# Side-chain changes in a minibinder against a bacterial mRNA interferase

A phenylalanine marked the site studied here, sitting at the end of a helix just before the target's chain ran out into a tail of acidic and aliphatic residues. The target was an mRNA interferase from a Chloroflexota bacterium, and the design was a 72-residue minibinder.

Target sequence: MKRGEIYFANLDPTQGSEQRGVRPVLVVQRNEISEFTRTVVVVPFTASQVEKYRQLPSGVYVAKGVGGLREESVALCHQIRTVDRARLLNLIGELPTDVMDEIEAAMAFTLEIDLIDED

Starting binder sequence: DIESIRKLTPRVLDALEKSKVKNKEAQARKLKRQVAKFIKKASKLDPKDRARLIAKFATYLKFHLIFFKMNQ

Backbone model:
Amino acid sequence: MKRGEIYFANLDPTQGSEQRGVRPVLVVQRNEISEFTRTVVVVPFTASQVEKYRQLPSGVYVAKGVGGLREESVALCHQIRTVDRARLLNLIGELPTDVMDEIEAAMAFTLEIDLIDED
Amino acid sequence: DIESIRKLTPRVLDALEKSKVKNKEAQARKLKRQVAKFIKKASKLDPKDRARLIAKFATYLKFHLIFFKMNQ
């Protein structure tokens, strides 16, 4: 399991508008932290209402086939969450670097943190 | 190229000024500082790494632009 990999994951139980069920999730946690934790930080994908979600600055469009996704999807960075590793099922693929960079930019915006740290 | 960031920056700041968000001056200072840090870092990179950072930072600015326009 590495940052940038996509797994199917069981996200249930959930509440309200939280993404639920078995769906693709992107691992965004630093690899070095993953050596010491049973949990992992992920961003879920949705393939529903793609045109709605891709217009949000927290949503990153990912085309069909990219990273092993079988449908065009949106990474919902505002639904970033921690899950136990046991929730990760099978590996689907890995995102290209340019798509990961877009997701990082979306996460930085969403979490209101700086993108450039050099002083 | 870096010039694309220089052209995009005034558009983002104009959208911020026209928006209903709080603390506009503080947000403008933060964005201007981020652009300055970006230019400094990008100028030190080889062409491949520079192009990658430009694309990423442009995306970050575009998300701000979208957000500010949504809040006008």
């Amino acid at each position: 399991m590495k940052r940038g990999e996509i797994y199917f994951a069981n996200l249930d139980p959930t509440q309200g508008s939280e993404q639920r069920g078995v769906r693709p999730v992107l691992v965004v946690q630093r690899n070095e932290i993953s050596e010491f934790t049973r949990t992992v930080v992920v961003v879920p994908f949705t393939a529903s209402q793609v045109e709605k979600y891709r217009q949000l600055p927290s949503g990153v469009y990912v085309a069909k086939g990219v990273g092993g996704l079988r449908e065009e999807s949106v990474a919902l960075c505002h639904q970033i969450r921690t899950v136990d590793r046991a929730r990760l099922l099978n590996l689907i693929g890995e995102l290209p670097t340019d798509v990961m960079d877009e997701i990082e930019a979306a996460m930085a915006f969403t979490l209101e943190i700086d993108l450039i740290d050099e002083d | 190229d870096i010039e694309s960031i220089r052209k995009l920056t005034p558009r983002v700041l104009d959208a911020l000024e026209k928006s209903k968000v709080k603390n506009k001056e503080a947000q403008a200072r933060k964005l201007k500082r981020q652009v300055a840090k970006f230019i400094k870092k990008a100028s030190k990179l080889d062409p491949k790494d520079r192009a990658r950072l430009i694309a990423k930072f442009a995306t970050y600015l575009k998300f701000h632009l979208i957000f500010f326009k949504m809040n006008q």

Nothing was measured: the structures were computed, and the effect of each change was inferred from the predicted interface.

The binder's second helix lay along the target's tail, from Glu112 to Glu118. Its third helix covered the target helix bearing Asp101 and Phe109 and reached a loop at Pro57. Each mutant was made from the best design so far, called the parent, and compared with it.

## p.Tyr60Lys

Binder Tyr60, in the third helix, rested against target Ala108 and Leu115 and hydrogen-bonded to the backbone of Ile113. I judged p.Tyr60Lys a heavy loss for predicted binding. The mutant could not be placed reliably on the target. Lysine probably could neither cover this nonpolar patch as a ring did nor reproduce the hydroxyl's likely bond to the backbone.

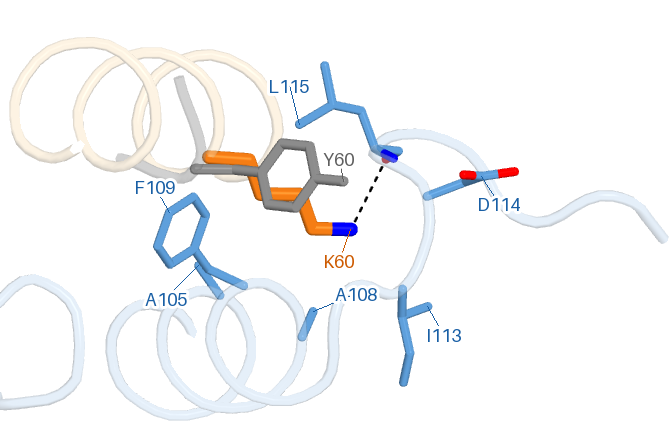
Binder p.Tyr60Lys near target Ala108, Ile113 and Leu115, with the old side chain gray, the new one orange and target residues blue. Dashes in these pictures mark polar contacts in a single prediction; the text counts only contacts that most of the models share.

## p.Lys37Tyr and p.Phe57Val

Binder Lys37, in the second helix, and Phe57, in the third, both leaned on target Ile116. On a first reading, p.Lys37Tyr with p.Phe57Val seemed to hurt modelled binding severely. No dependable arrangement of the complex emerged. A rigid ring at 37 and a smaller side chain at 57 could each have spoiled the fit around Ile116, but their effects could not be separated.

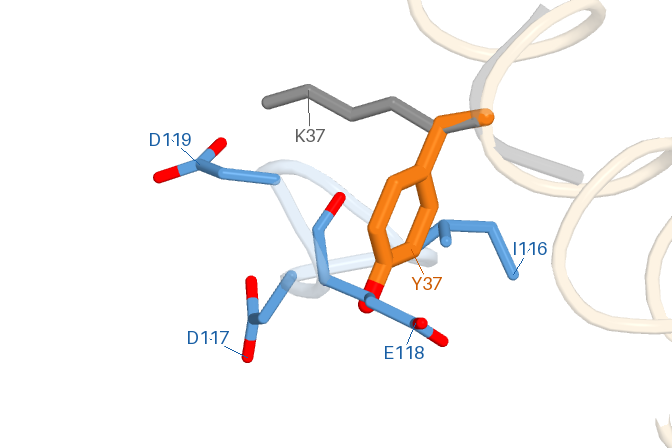
Binder p.Lys37Tyr, laid onto the parent's pose, beside target Ile116 to Asp119.

## p.Lys37His

The change p.Lys37His altered only the lysine that lay against target Ile116. Predicted affinity was compromised. His37 touched Ile116 and Glu118, and binder Leu53 reached Ile116, while binder Lys44 lost its salt bridge to Glu118. A short, mostly uncharged ring may have suited the acidic tail less well than a flexible chain.

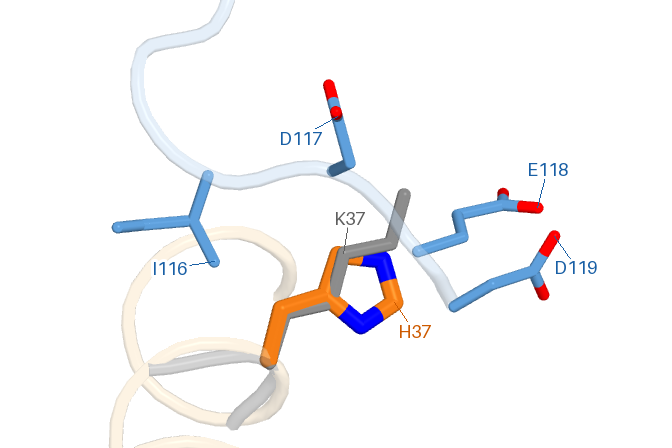
Binder p.Lys37His beside target Ile116 to Asp119.

## p.His64Val

Binder His64, in the third helix, lay against target Phe109. Relative to the parent, p.His64Val lowered expected affinity sharply. The binding geometry became too uncertain to interpret. Valine lacks a ring to set against Phe109, and its branching near the backbone is unfavorable in helices, so both packing and local structure may have suffered.

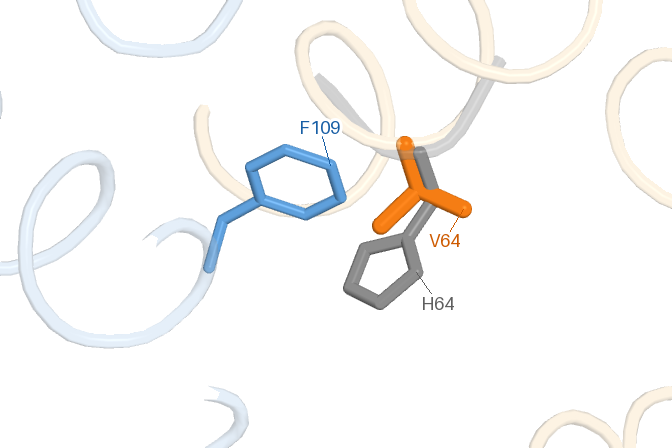
Binder p.His64Val beside target Phe109.

## p.Thr59Ser

Binder Thr59, in the third helix, contacted target Glu102 and Ala105. When p.Thr59Ser was introduced, the complex was predicted to be tighter, and this mutant became the parent. Ser59 only grazed those residues, and the salt bridge from binder Lys44 to Glu118 disappeared, so the contacts did not explain the gain. Removing a methyl group may have let the helices settle together.

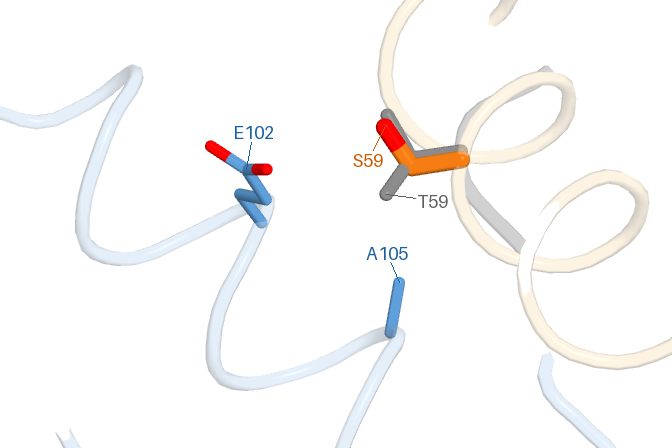
Binder p.Thr59Ser beside target Glu102 and Ala105.

## p.Lys56Ile and p.Phe63Met

In the binder's third helix, Lys56 touched target Asp101 and Leu115 and formed a salt bridge with Glu104. Phe63 spanned target Pro57, Glu102, Ala105, Ala106 and Phe109. I counted p.Lys56Ile with p.Phe63Met as a major setback for predicted binding. No trustworthy complex was obtained. Losing the positive charge beside two carboxylates was a plausible cause, although the change at 63 may have contributed.

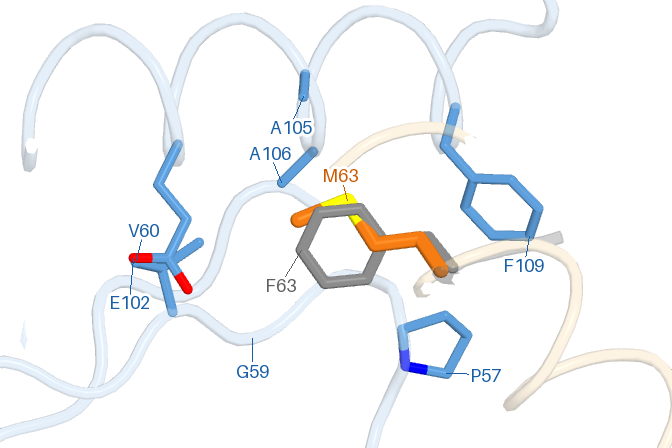
Binder p.Phe63Met among target Pro57, Glu102, Ala105, Ala106 and Phe109.

## p.Lys40Glu

Binder Lys40, in the second helix, only brushed target Asp119. On inspection, p.Lys40Glu appeared to harm computed binding. Glu40 made no lasting contact. Binder Arg33 gained a salt bridge to Glu118, and binder Gln34 bonded to Asp114 but lost its hold on Ile116 and the backbone of Leu115. The added negative charge may have pushed the acidic tail out of position.

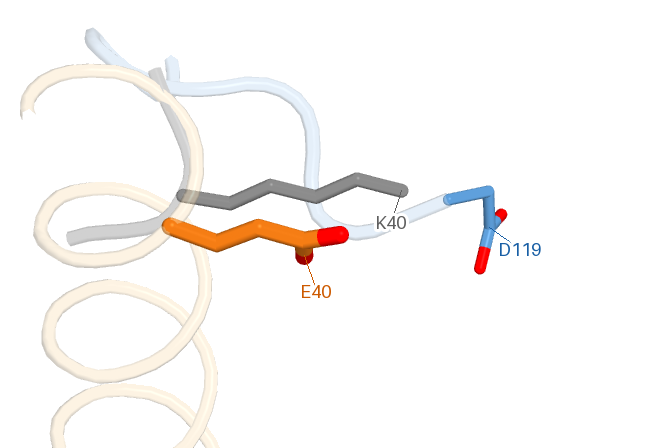
Binder p.Lys40Glu near target Asp119.

## p.Arg52Lys and p.Phe57Trp

Binder Arg52, in the third helix, touched target Thr97 and formed a salt bridge with Asp101, while binder Phe57 met Leu115 and Ile116. With p.Arg52Lys and p.Phe57Trp together, predicted affinity was badly compromised. The mutant found no convincing position on the target. Tryptophan may have crowded the tail, or lysine may have held Asp101 less well than arginine; neither change was tested alone.

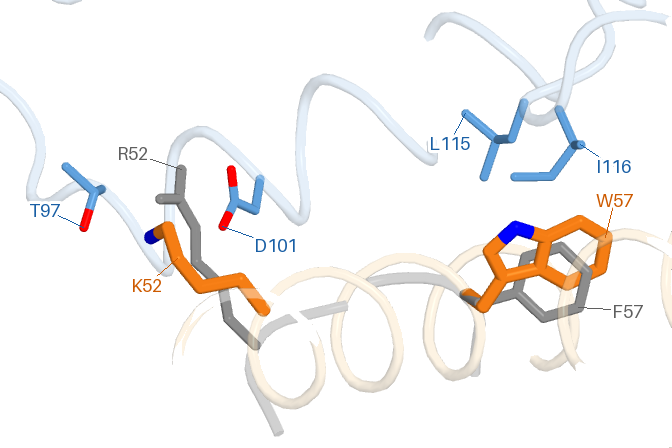
Binder p.Arg52Lys and p.Phe57Trp with target Thr97, Asp101, Leu115 and Ile116.

## p.Gln34Met

Binder Gln34, in the second helix, contacted target Asp114 and Ile116 and hydrogen-bonded to the backbone of Leu115 and Ile116. Against the parent's baseline, p.Gln34Met reduced predicted affinity greatly. Met34 still touched Asp114 and Ile116, and binder Tyr60 gained contact with Ala105 and Phe109, but the backbone bonds were gone. Because methionine is similar in size, the result suggested that the amide was what secured the tail.

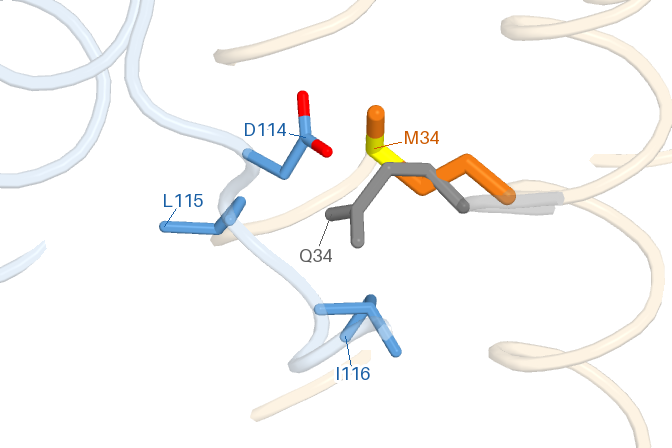
Binder p.Gln34Met beside target Asp114, Leu115 and Ile116.

## p.Gln27Lys and p.Lys37Leu

In the binder's second helix, Gln27 had no persistent partner and Lys37 lay on target Ile116. Once p.Gln27Lys and p.Lys37Leu were introduced, the modelled complex was tighter, and both were carried forward. Lys27 formed a salt bridge with Glu112, Leu37 kept the contact with Ile116, and binder Arg33 paired with Glu118. Better charge pairing or a more hydrophobic neighbor for Ile116 could have helped, and this mutant alone did not distinguish them.

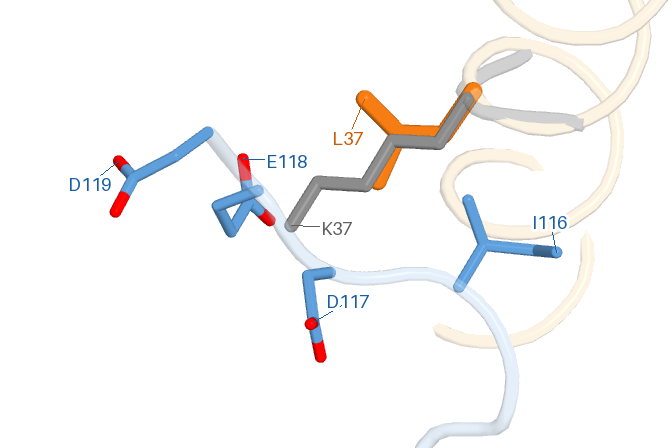
Binder p.Lys37Leu beside target Ile116 to Asp119.

## p.Lys41Arg

Binder Lys41, in the second helix, made only glancing contact with target Ile116. I rated p.Lys41Arg neutral for predicted binding, and it was not retained. Arg41 hydrogen-bonded to the backbone of Asp117 and formed a salt bridge with Asp119. Such bonds at a probably mobile chain end may have offered little over contact with water.

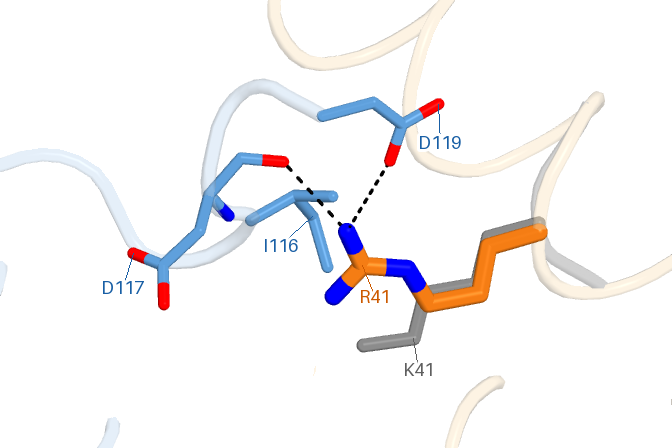
Binder p.Lys41Arg near target Ile116, Asp117 and Asp119.

## p.Phe63Arg

Binder Phe63 lay between target Pro57 and the helix bearing Glu102, Ala105, Ala106 and Phe109. At first sight, p.Phe63Arg seemed to help predicted binding, and the mutant became the parent. Arg63 still touched Pro57, Ala106 and Phe109, and it added a salt bridge to Glu102 and hydrogen bonds to the backbone of Pro57 and Gly59. Binder Ser59 also bonded to Glu102, and binder Tyr60 reached Phe109. Arginine apparently suited a mixed pocket, its stem covering nonpolar surface while its tip satisfied oxygens that a phenyl ring could not.

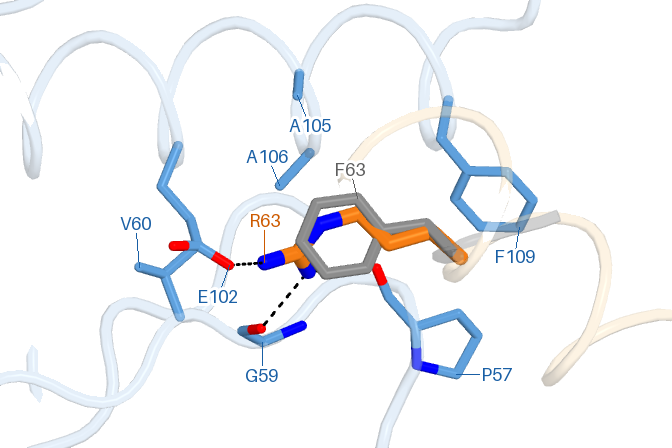
Binder p.Phe63Arg among target Pro57, Gly59, Glu102, Ala106 and Phe109.

## p.Leu37Arg

Binder Leu37 now rested on target Ile116 and Glu118. With p.Leu37Arg, expected affinity was essentially unaltered, and the parent was kept. Arg37 formed salt bridges with Asp114 and Glu118, bonded to the backbone of Ile116 and touched Asp117. However, binder Arg33 lost Glu118 and binder Tyr60 lost its bond to Ile113, so the gains and losses may have cancelled.

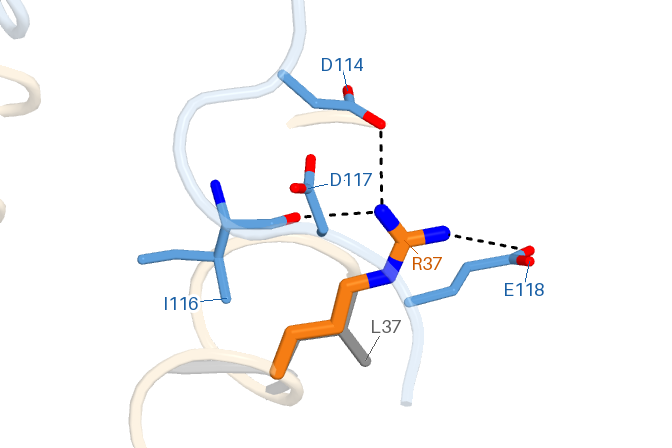
Binder p.Leu37Arg beside target Asp114, Ile116, Asp117 and Glu118.

## p.Leu37Lys

The change p.Leu37Lys restored the starting residue where leucine had touched target Ile116 and Glu118. It held predicted affinity near the parent's baseline, and leucine stayed. Lys37 touched the same residues, although binder Arg33 lost its salt bridge to Glu118. This reversion suggested that p.Gln27Lys had supplied most of the earlier joint gain, with the caveat that the parent had since acquired Arg63.

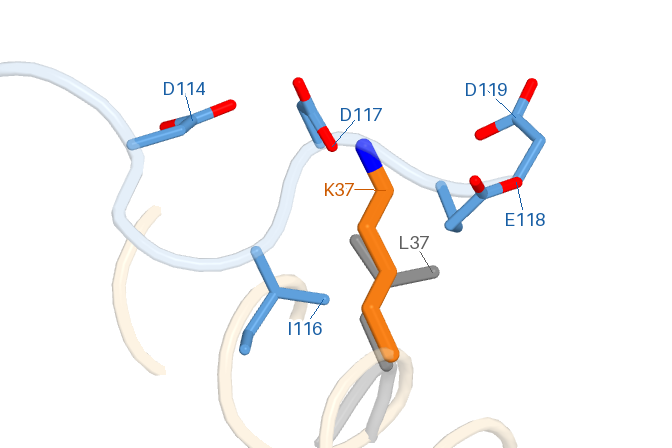
Binder p.Leu37Lys beside target Asp114 and Ile116 to Asp119.

## p.Met70Tyr

Binder Met70, near the end of the third helix, contacted target Pro57. When p.Met70Tyr was introduced, the complex was predicted to be about as tight, and methionine was kept. Tyr70 left Pro57 and only skimmed Gln55, which implied that this peripheral contact contributed little.

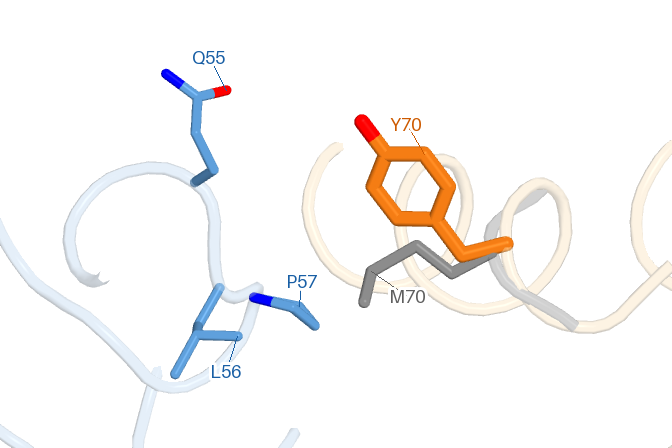
Binder p.Met70Tyr near target Gln55, Leu56 and Pro57.

## p.His64Ala

The change p.His64Ala removed the binder ring that lay against target Phe109. I considered it a loss for predicted binding. Ala64 still touched Phe109, and binder Lys30 and Phe57 gained contacts with Asp114 and Leu115, respectively. Binder Arg52, Lys56 and Ser59, however, loosened their hold on Asp101, Glu104 and Glu102. Since alanine favors helices yet also fell short, the ring itself probably mattered, and branching may have explained valine's larger penalty.

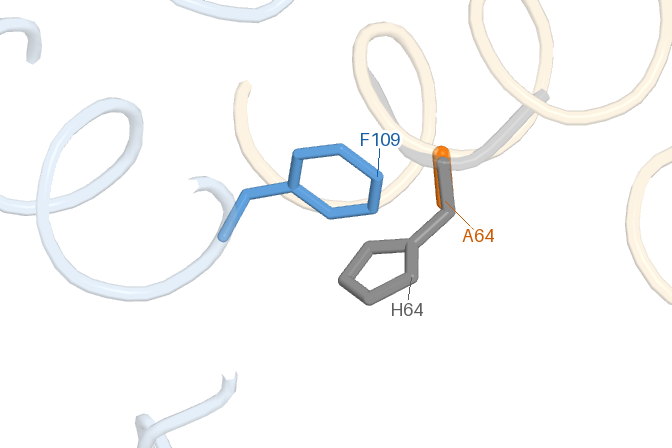
Binder p.His64Ala beside target Phe109.

## p.Ile66Phe

Binder Ile66, in the third helix, lay against target Pro57. On review, p.Ile66Phe seemed neutral for computed binding and was not adopted. Phe66 made the same contact, suggesting that either hydrophobic side chain could cover this edge of the site.

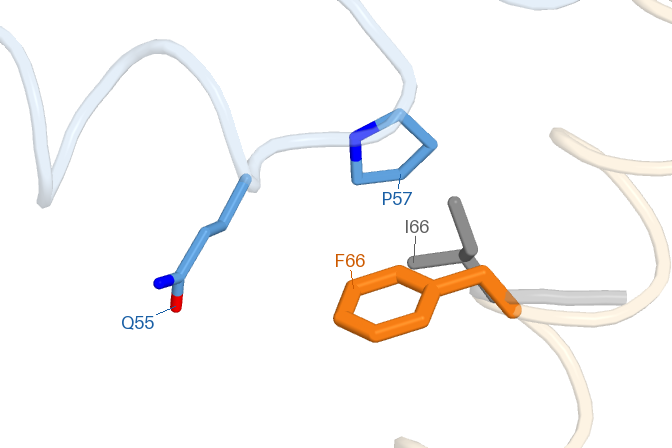
Binder p.Ile66Phe near target Gln55 and Pro57.

## The resulting design and the target's preferences

The best design carried p.Gln27Lys, p.Lys37Leu, p.Thr59Ser and p.Phe63Arg. It was predicted to bind far better than the starting design, with a confidently modelled interface.

Final binder sequence: DIESIRKLTPRVLDALEKSKVKNKEAKARKLKRQVALFIKKASKLDPKDRARLIAKFASYLKRHLIFFKMNQ

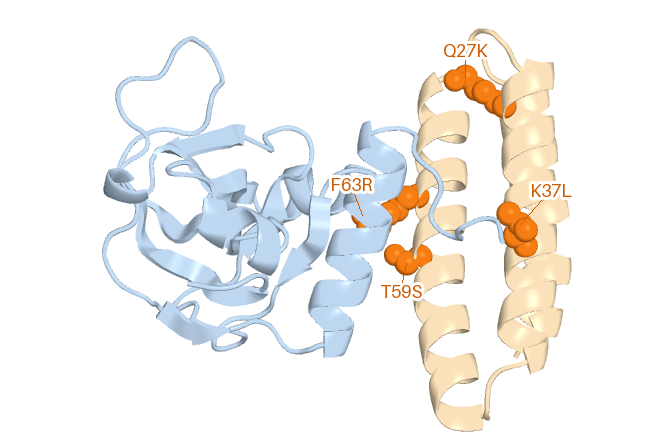
The whole final complex, with the target pale blue, the binder pale orange and side chains that differ from the start shown as orange spheres.

The predictions favored a hydrophobic center bordered by positive charge. At the center, they favored rings at binder positions 60 and 64, with tyrosine covering target Ala108, Phe109 and Leu115 and histidine meeting Phe109. Binder position 34 needed an amide to hold the tail's backbone. Arginine was preferred at 63, where it bridged target Glu102 and the Pro57 loop, and serine was preferred to threonine at 59.

Around this center, the favored design set binder Lys27, Lys40, Arg52 and Lys56 against target Glu112, Asp119, Asp101 and Glu104, and Phe57 against Ile116. Positions 52, 56 and 57 were changed only within pairs, so their individual importance remained uncertain. Position 37 accepted leucine, lysine or arginine, and the changes at 41, 66 and 70 made little predicted difference.

The predictions disfavored losing the rings at 60 or 64, removing the amide at 34, placing histidine at 37 and turning a negative charge toward the acidic tail. Extra salt bridges to the tip of that tail did not by themselves improve expected binding.